# Substitutions in a minibinder against RpfG

The target was the cyclic di-GMP phosphodiesterase response regulator RpfG from Candidatus Heimdallarchaeota archaeon LC_3.

Target sequence: MHSMETKDLIDTTLKYTKNLDKKKILIVDDNEDQLLALKFLFTTYNKDKEYITFNSPEKAIKYLIRLKDEKYQEIMNEVDDIDIIISDYNMLPKNGLDFFKDLQKIDSSIPFILISSFLSDSIKNAAYELGVLDCIEKQVNIREMLNKIAFYIT

Starting minibinder: SEKEKKKRKKKGMRLLKKFTKEVDEKMDGVPDDEMSKEEKEEIKKETKEFFELLAKFYINGMITEKRLINIMSITIKYKN

A model of the two together, with the target as the first chain:
Amino acid sequence: MHSMETKDLIDTTLKYTKNLDKKKILIVDDNEDQLLALKFLFTTYNKDKEYITFNSPEKAIKYLIRLKDEKYQEIMNEVDDIDIIISDYNMLPKNGLDFFKDLQKIDSSIPFILISSFLSDSIKNAAYELGVLDCIEKQVNIREMLNKIAFYIT
Amino acid sequence: SEKEKKKRKKKGMRLLKKFTKEVDEKMDGVPDDEMSKEEKEEIKKETKEFFELLAKFYINGMITEKRLINIMSITIKYKN
């Protein structure tokens, strides 16, 4: 028996995403307005993907831990892997690289991309050394962002 | 109150019209060899529907005016 909160989340997500056998993209950014706008834009420009959003690394990690629990997956009637994670860098109290490091403790196999309005060469170099696949500037148009993301999930 | 909701409705509809016009102008500026006219019209329609939903949230007090403007502005920033 599912909780009212879980069912409400599913119903809300279905309004903007249809989630049968689609590739699943997890987006983390502590700016809720940015998250909502990006989810809308990504869904509109690329309808064959599912976009799952969290406004903190902690919530994303809790979701990923629950997703790996086979009993929880059976309760939700879902057999889904996350195909890629896209994270903002500028988040508090943990930034996008702190999030990546914490994620590696749980699952090191999920492709991870940083997206930000501005990334210094120092941050990009550190990200690549840790295993981040790409660093994308938010100022590129939405089609370019989606093309870069699609490259890593095919 | 109903008076406050009526004020929000008037302002929400004005913001909706303004931002929908900005979306339409931006999408019309995309060259046809980058995006077909059919694609542009579908994106304009879906964006208007999204902005209408946001305006409804604002009118009903579920989000602030600041959030309404910010989400619409971010959405337009990434259009192309």

Every structure and effect on binding reported here came from computation rather than experiment.

## I71F

By the model's reckoning, the I71F mutant was a far weaker binder than the starting design. In the binder's third helix, I71 had rested against target D33 and L36. With phenylalanine, no reliable placement emerged, perhaps because the ring was too bulky for the site.

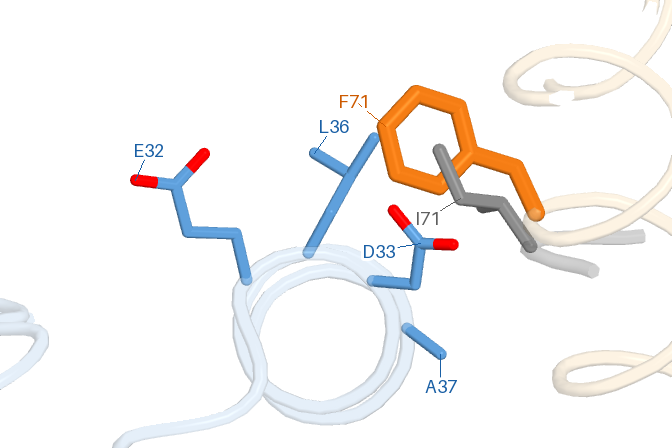
I71F beside target E32, D33, L36 and A37, with the old side chain gray, the new one orange and target residues blue. Each close-up shows one of several predicted models, with close polar atoms joined by dashes; the text goes by what most predictions agree on, which may be fewer bonds.

## L53E

L53E was predicted to bind more tightly, and became the current lead. Neither leucine nor glutamate at this second-helix position touched the target consistently, so direct contacts did not explain the gain.

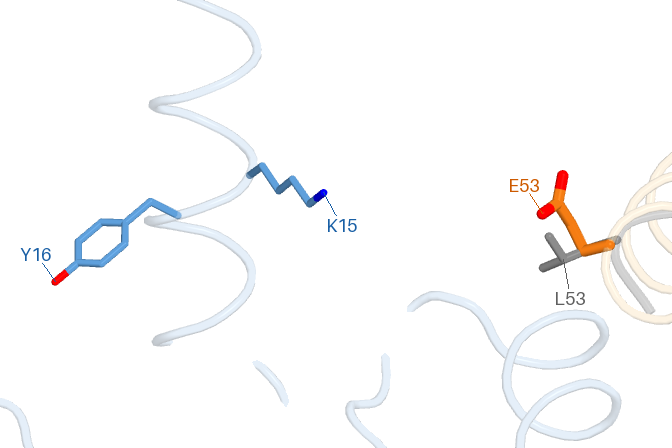
L53E with target K15 and Y16.

## I71T

Scored against the target, I71T showed a loss in predicted affinity. Threonine kept the contact with target L36 but exchanged D33 for A37, while contacts shifted around binder Y78 and K79. With both a smaller polar residue and a larger aromatic one faring worse, the site appeared to suit a medium-sized aliphatic side chain.

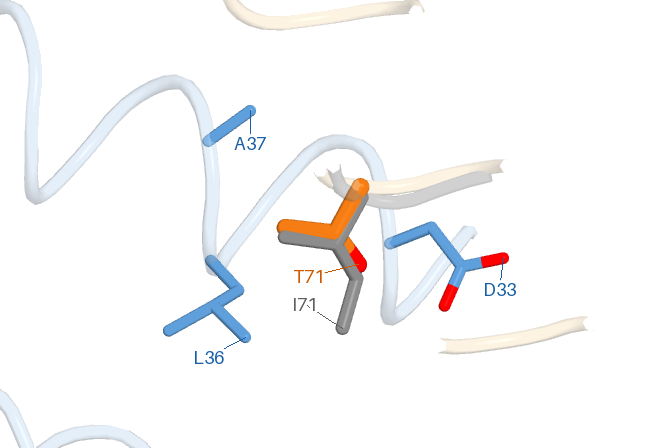
I71T with target D33, L36 and A37, the old binder laid onto the new pose.

## N70R

The model rated N70R a weaker binder than the current lead. N70, in the third helix, had hydrogen-bonded to target D33. Arginine formed a salt bridge there instead, but binder Y78 lost its packing against target K138. Complementary charge apparently did not make up for replacing the compact amide.

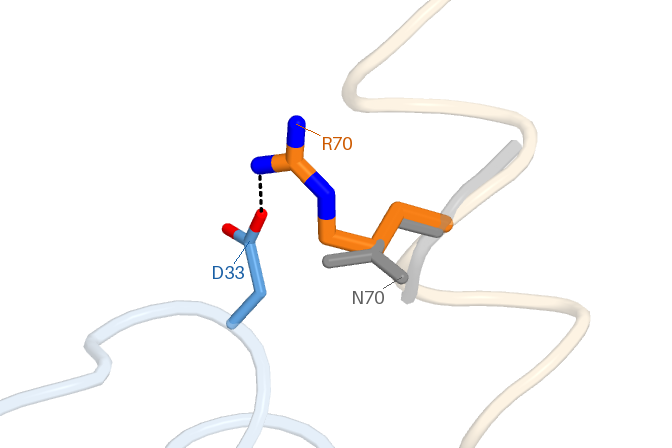
N70R with target D33.

## R67N

R67N was expected to bind more loosely. In the third helix, R67 had formed salt bridges with target E32 and D33, whereas asparagine offered only hydrogen bonding to D33. Despite added contacts elsewhere, this acidic patch seemed to prefer a long, positive side chain at position 67.

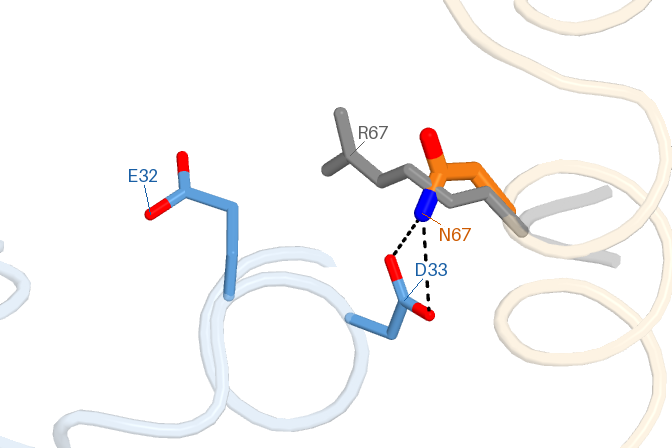
R67N with target E32 and D33.

## Y78L

Y78L brought a large loss in computed affinity. At the end of the third helix, Y78 had lain against target Q34, L38, L41, K138, I142 and M145 and hydrogen-bonded to Q34. Leucine retained L38, L41 and a backbone hydrogen bond to I142. It probably lacked the reach and the hydroxyl needed for this partly polar pocket.

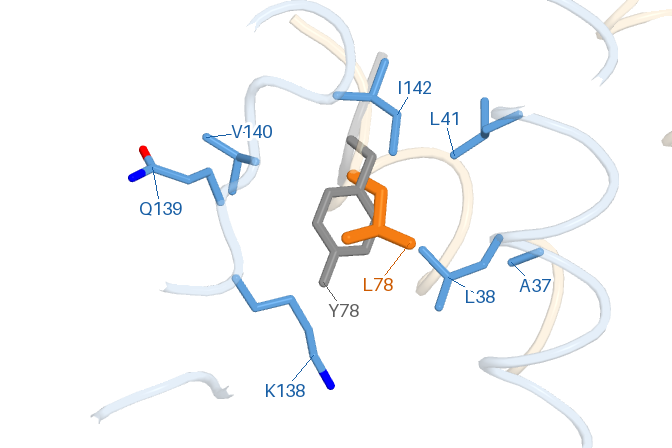
Y78L with target A37, L38, L41, K138, Q139, V140 and I142.

## F50M

In the model, F50M was a much weaker binder than the current lead. From the second helix, F50 had met target L36 and F40, and the mutant could not be placed with confidence. Flexible methionine was presumably a poor substitute for a flat ring on this hydrophobic surface.

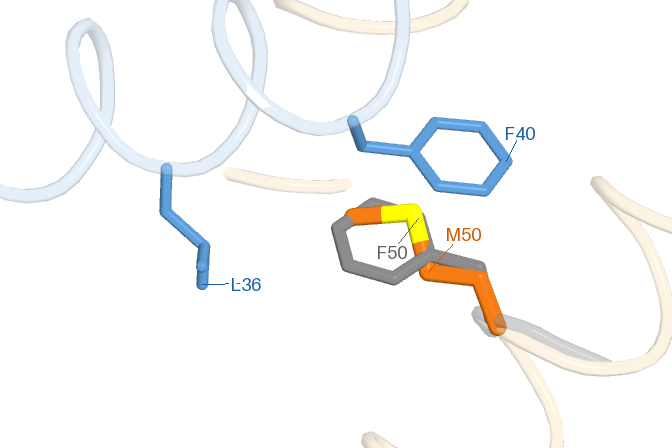
F50M with target L36 and F40.

## M35F

M35F was predicted to bind far more loosely. The binder's loop residue M35 had only grazed target Y45 and R143, while phenylalanine packed against both. The added contact did not account for the loss, though a rigid ring may have strained the loop.

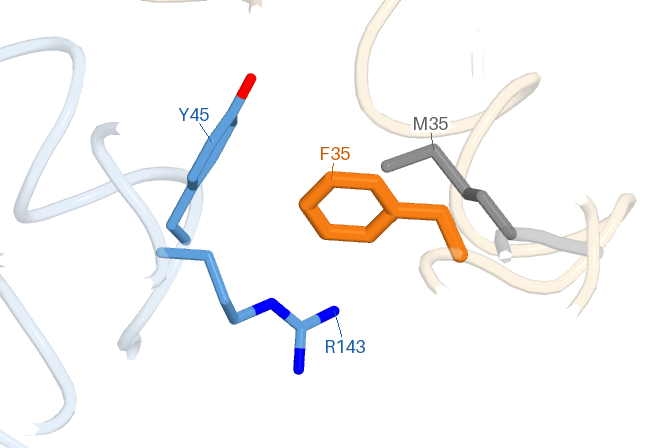
M35F with target Y45 and R143.

## E39R, M62K and I63M

Together, E39R, M62K and I63M gave a gain in predicted affinity, and this mutant became the current lead. In the second helix, E39 had lacked a lasting target contact, but arginine hydrogen-bonded to the backbone of target T44. Loop positions 62 and 63 had no persistent contacts before or after. Elsewhere, binder I43 and R67 gained packing against target T44 and D33, respectively, and Y78 lost some against I142. The new hydrogen bond was a plausible contributor, but no substitution was tested alone.

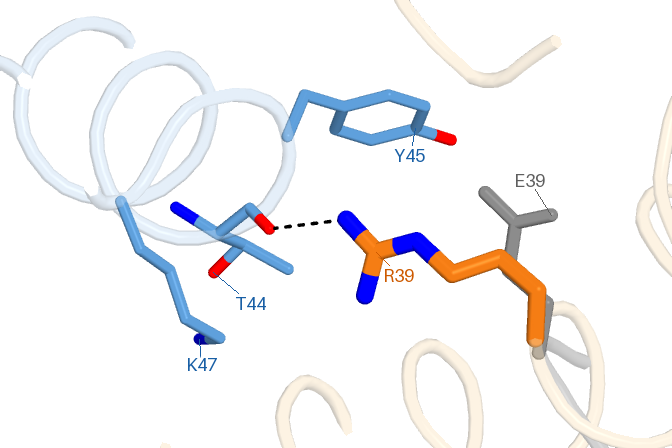
E39R with target T44, Y45 and K47.

## I43W, E46D and R67M

The mutant combining I43W, E46D and R67M was modelled as a far weaker binder than the current lead. It adopted a different pose. Binder position 43, in the second helix, moved from target T44 and Y45 to V140 and N141. Position 46 lost T44 and its salt bridge to K47, merely brushing N141, and position 67 left the acidic E32 and D33 for L36 and F40. Losing the charge pairs may have unsettled the pose, but no single substitution could be blamed.

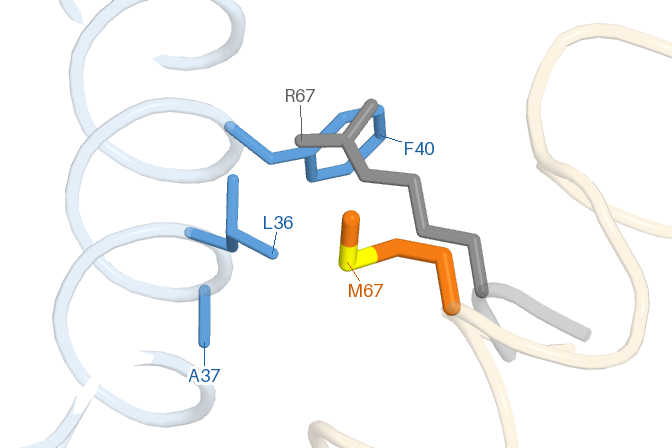
R67M with target L36, A37 and F40, the old binder laid onto the new pose.

## E46Y

E46Y was expected to bind much more loosely. Glutamate had touched target T44 and paired with K47. Tyrosine lay against F40, T44 and K47 and hydrogen-bonded to the lysine, yet the broader contact apparently could not replace the salt bridge.

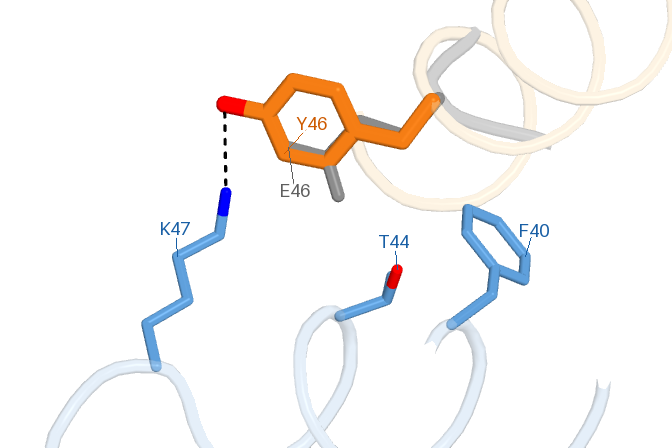
E46Y with target F40, T44 and K47.

## F50L, N70D and I74V

Combining F50L, N70D and I74V caused a large loss in computed affinity. No dependable pose remained. The substitutions removed the ring facing target L36 and F40, put a negative charge where asparagine had bonded to acidic D33, and shortened a third-helix side chain that had covered D33, Q34 and A37. Any of these could have contributed.

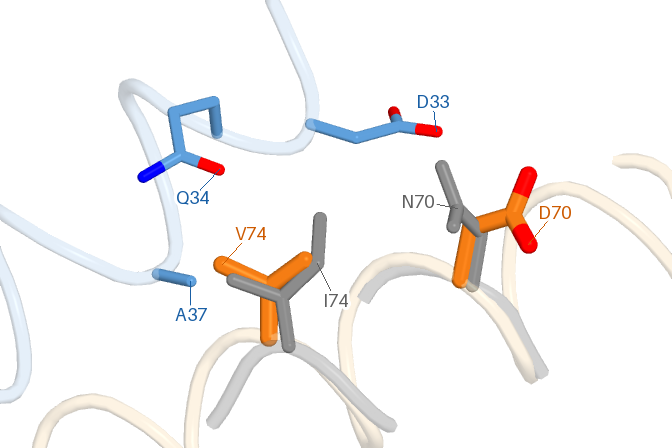
I74V and N70D with target D33, Q34 and A37, the mutant laid onto the earlier design's pose.

## N70Y

By the model's estimate, N70Y was a far weaker binder than the current lead. Tyrosine leaned against target D33 but hydrogen-bonded to N31 instead. As with arginine, a larger residue had displaced the amide, suggesting that a short hydrogen-bond donor best suited D33 here.

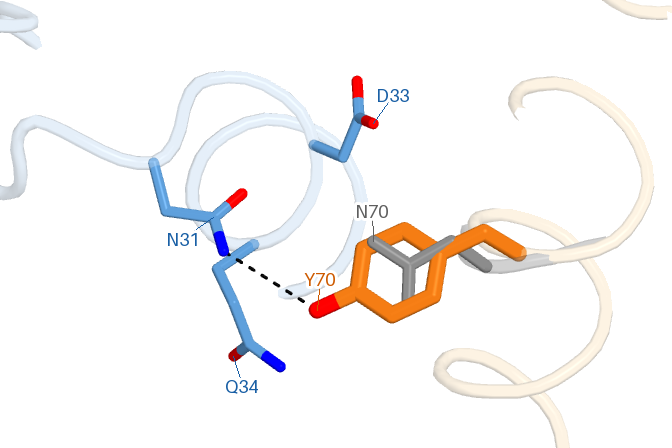
N70Y with target N31, D33 and Q34.

## N80G

N80G was predicted to bind about as tightly as the current lead, and was not carried forward. The binder's terminal residue kept its backbone hydrogen bond to target R143, an interaction that needs no side chain. Binder K79 also came against target Y45, without evident benefit.

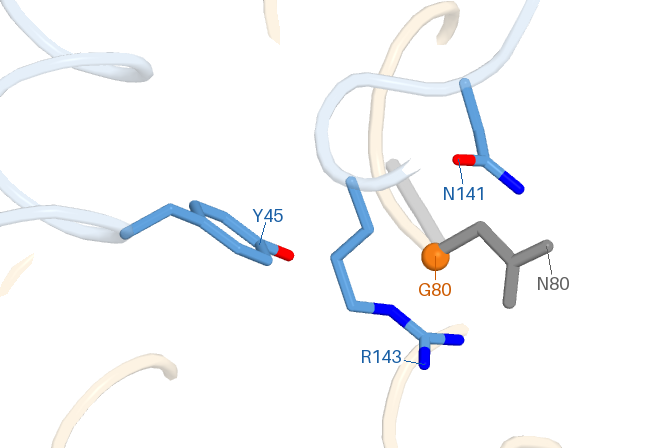
N80G with target Y45, N141 and R143.

## F50L

F50L alone produced a steep loss in predicted affinity. The model found no convincing pose once leucine replaced the ring against target L36 and F40. This substitution could therefore have sufficed for the loss seen when it accompanied N70D and I74V, whose own effects remained unknown.

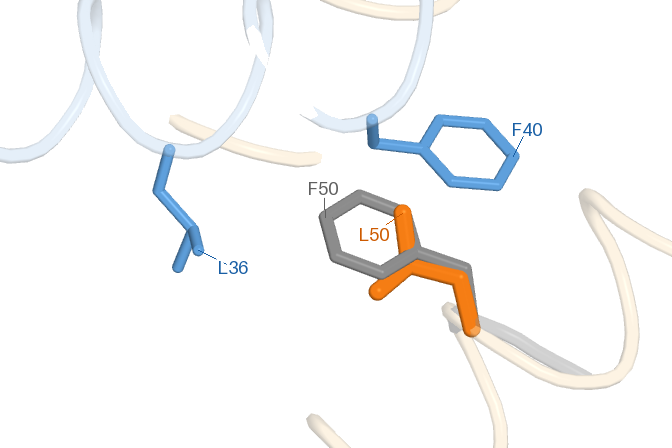
F50L with target L36 and F40, the mutant laid onto the earlier design's pose.

## M35Y

The model judged M35Y a much weaker binder than the current lead. Methionine had by then settled against target R143, whereas tyrosine touched Y45 instead. Since phenylalanine had also fared badly while contacting R143, the likelier shared problem was an aromatic ring in this loop.

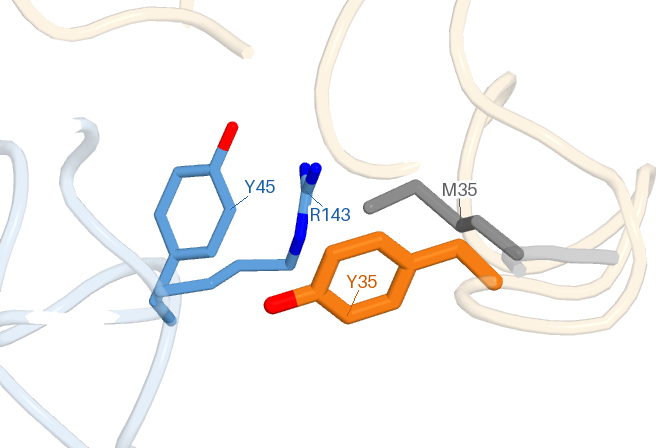
M35Y with target Y45 and R143.

## K79L

K79L was expected to bind more tightly, and became the current lead. In the binder's terminal loop, lysine had made no regular target contact, while leucine nestled against target Y45. Covering that aromatic ring with a nonpolar side chain probably outweighed the contact lost between binder I43 and target T44.

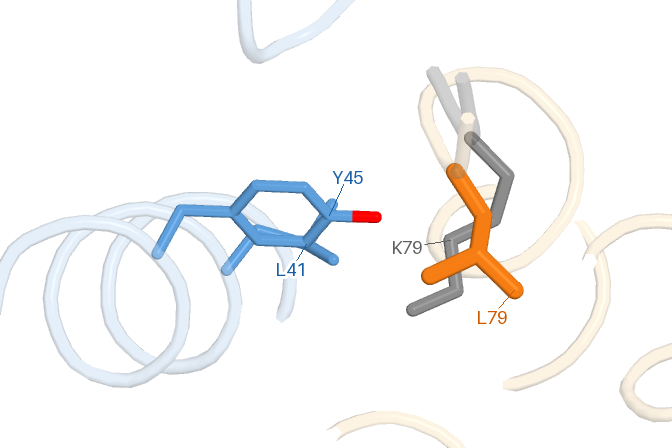
K79L with target L41 and Y45.

## F50A

F50A showed a large loss in computed affinity. Alanine removed nearly all of the side chain that had met target L36 and F40, and the pose became uncertain. With methionine and leucine faring similarly, the ring's size and shape seemed to matter beyond hydrophobicity alone.

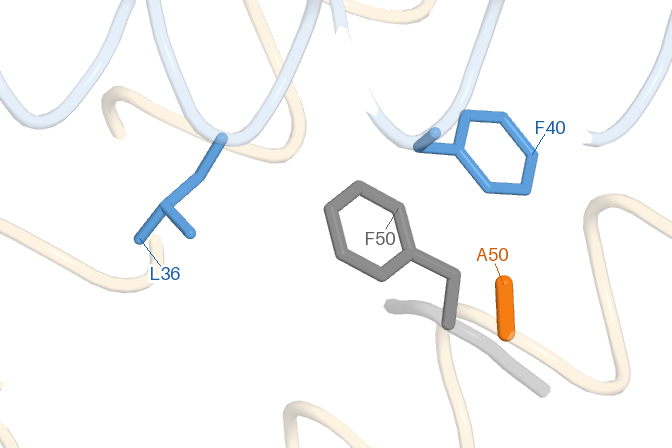
F50A with target L36 and F40.

## The resulting design

The best design carried E39R, L53E, M62K, I63M and K79L. It was predicted to bind far better than the starting design, with a confidently modelled interface.

Final sequence: SEKEKKKRKKKGMRLLKKFTKEVDEKMDGVPDDEMSKERKEEIKKETKEFFEELAKFYINGKMTEKRLINIMSITIKYLN

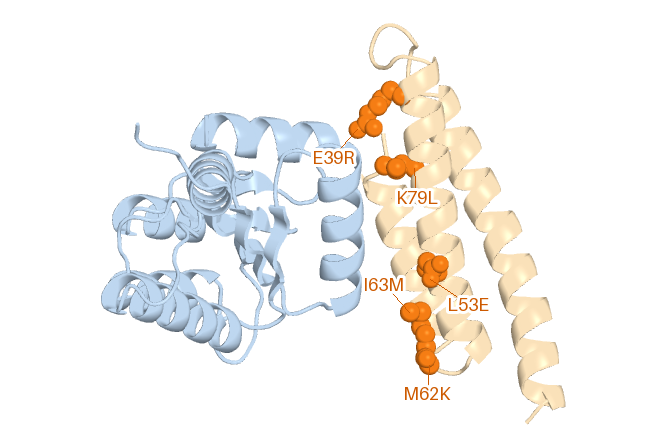
The whole final complex, with the target pale blue, the binder pale orange and side chains differing from the start as orange spheres.

## What the target wanted from a binder

The predictions favored close-fitting side chains along the target helix bearing L36, A37, F40 and L41. The binder supplied phenylalanine at 50 and isoleucine at 71, supported by T47, I74 and T75, which were never varied alone. Tyrosine at 78 reached the pocket around target Q34, L38 and M145, and leucine at 79 covered target Y45.

Around this core, the predictions favored glutamate at binder position 46 opposite target K47, arginine at 67 by the acidic patch, and asparagine at 70 against target D33. Binder R39 bonded to the backbone of target T44 and Y45, though its benefit was not isolated. Glutamate was preferred to leucine at 53 for reasons the contacts left open, and position 80 tolerated glycine.

The changes to avoid were smaller, nonaromatic residues at 50 or 78, aromatic rings at 35, 46, 70 or 71, arginine at 70, threonine at 71, and removal of the charges at 46 and 67. Extra contact alone did not reliably raise predicted affinity.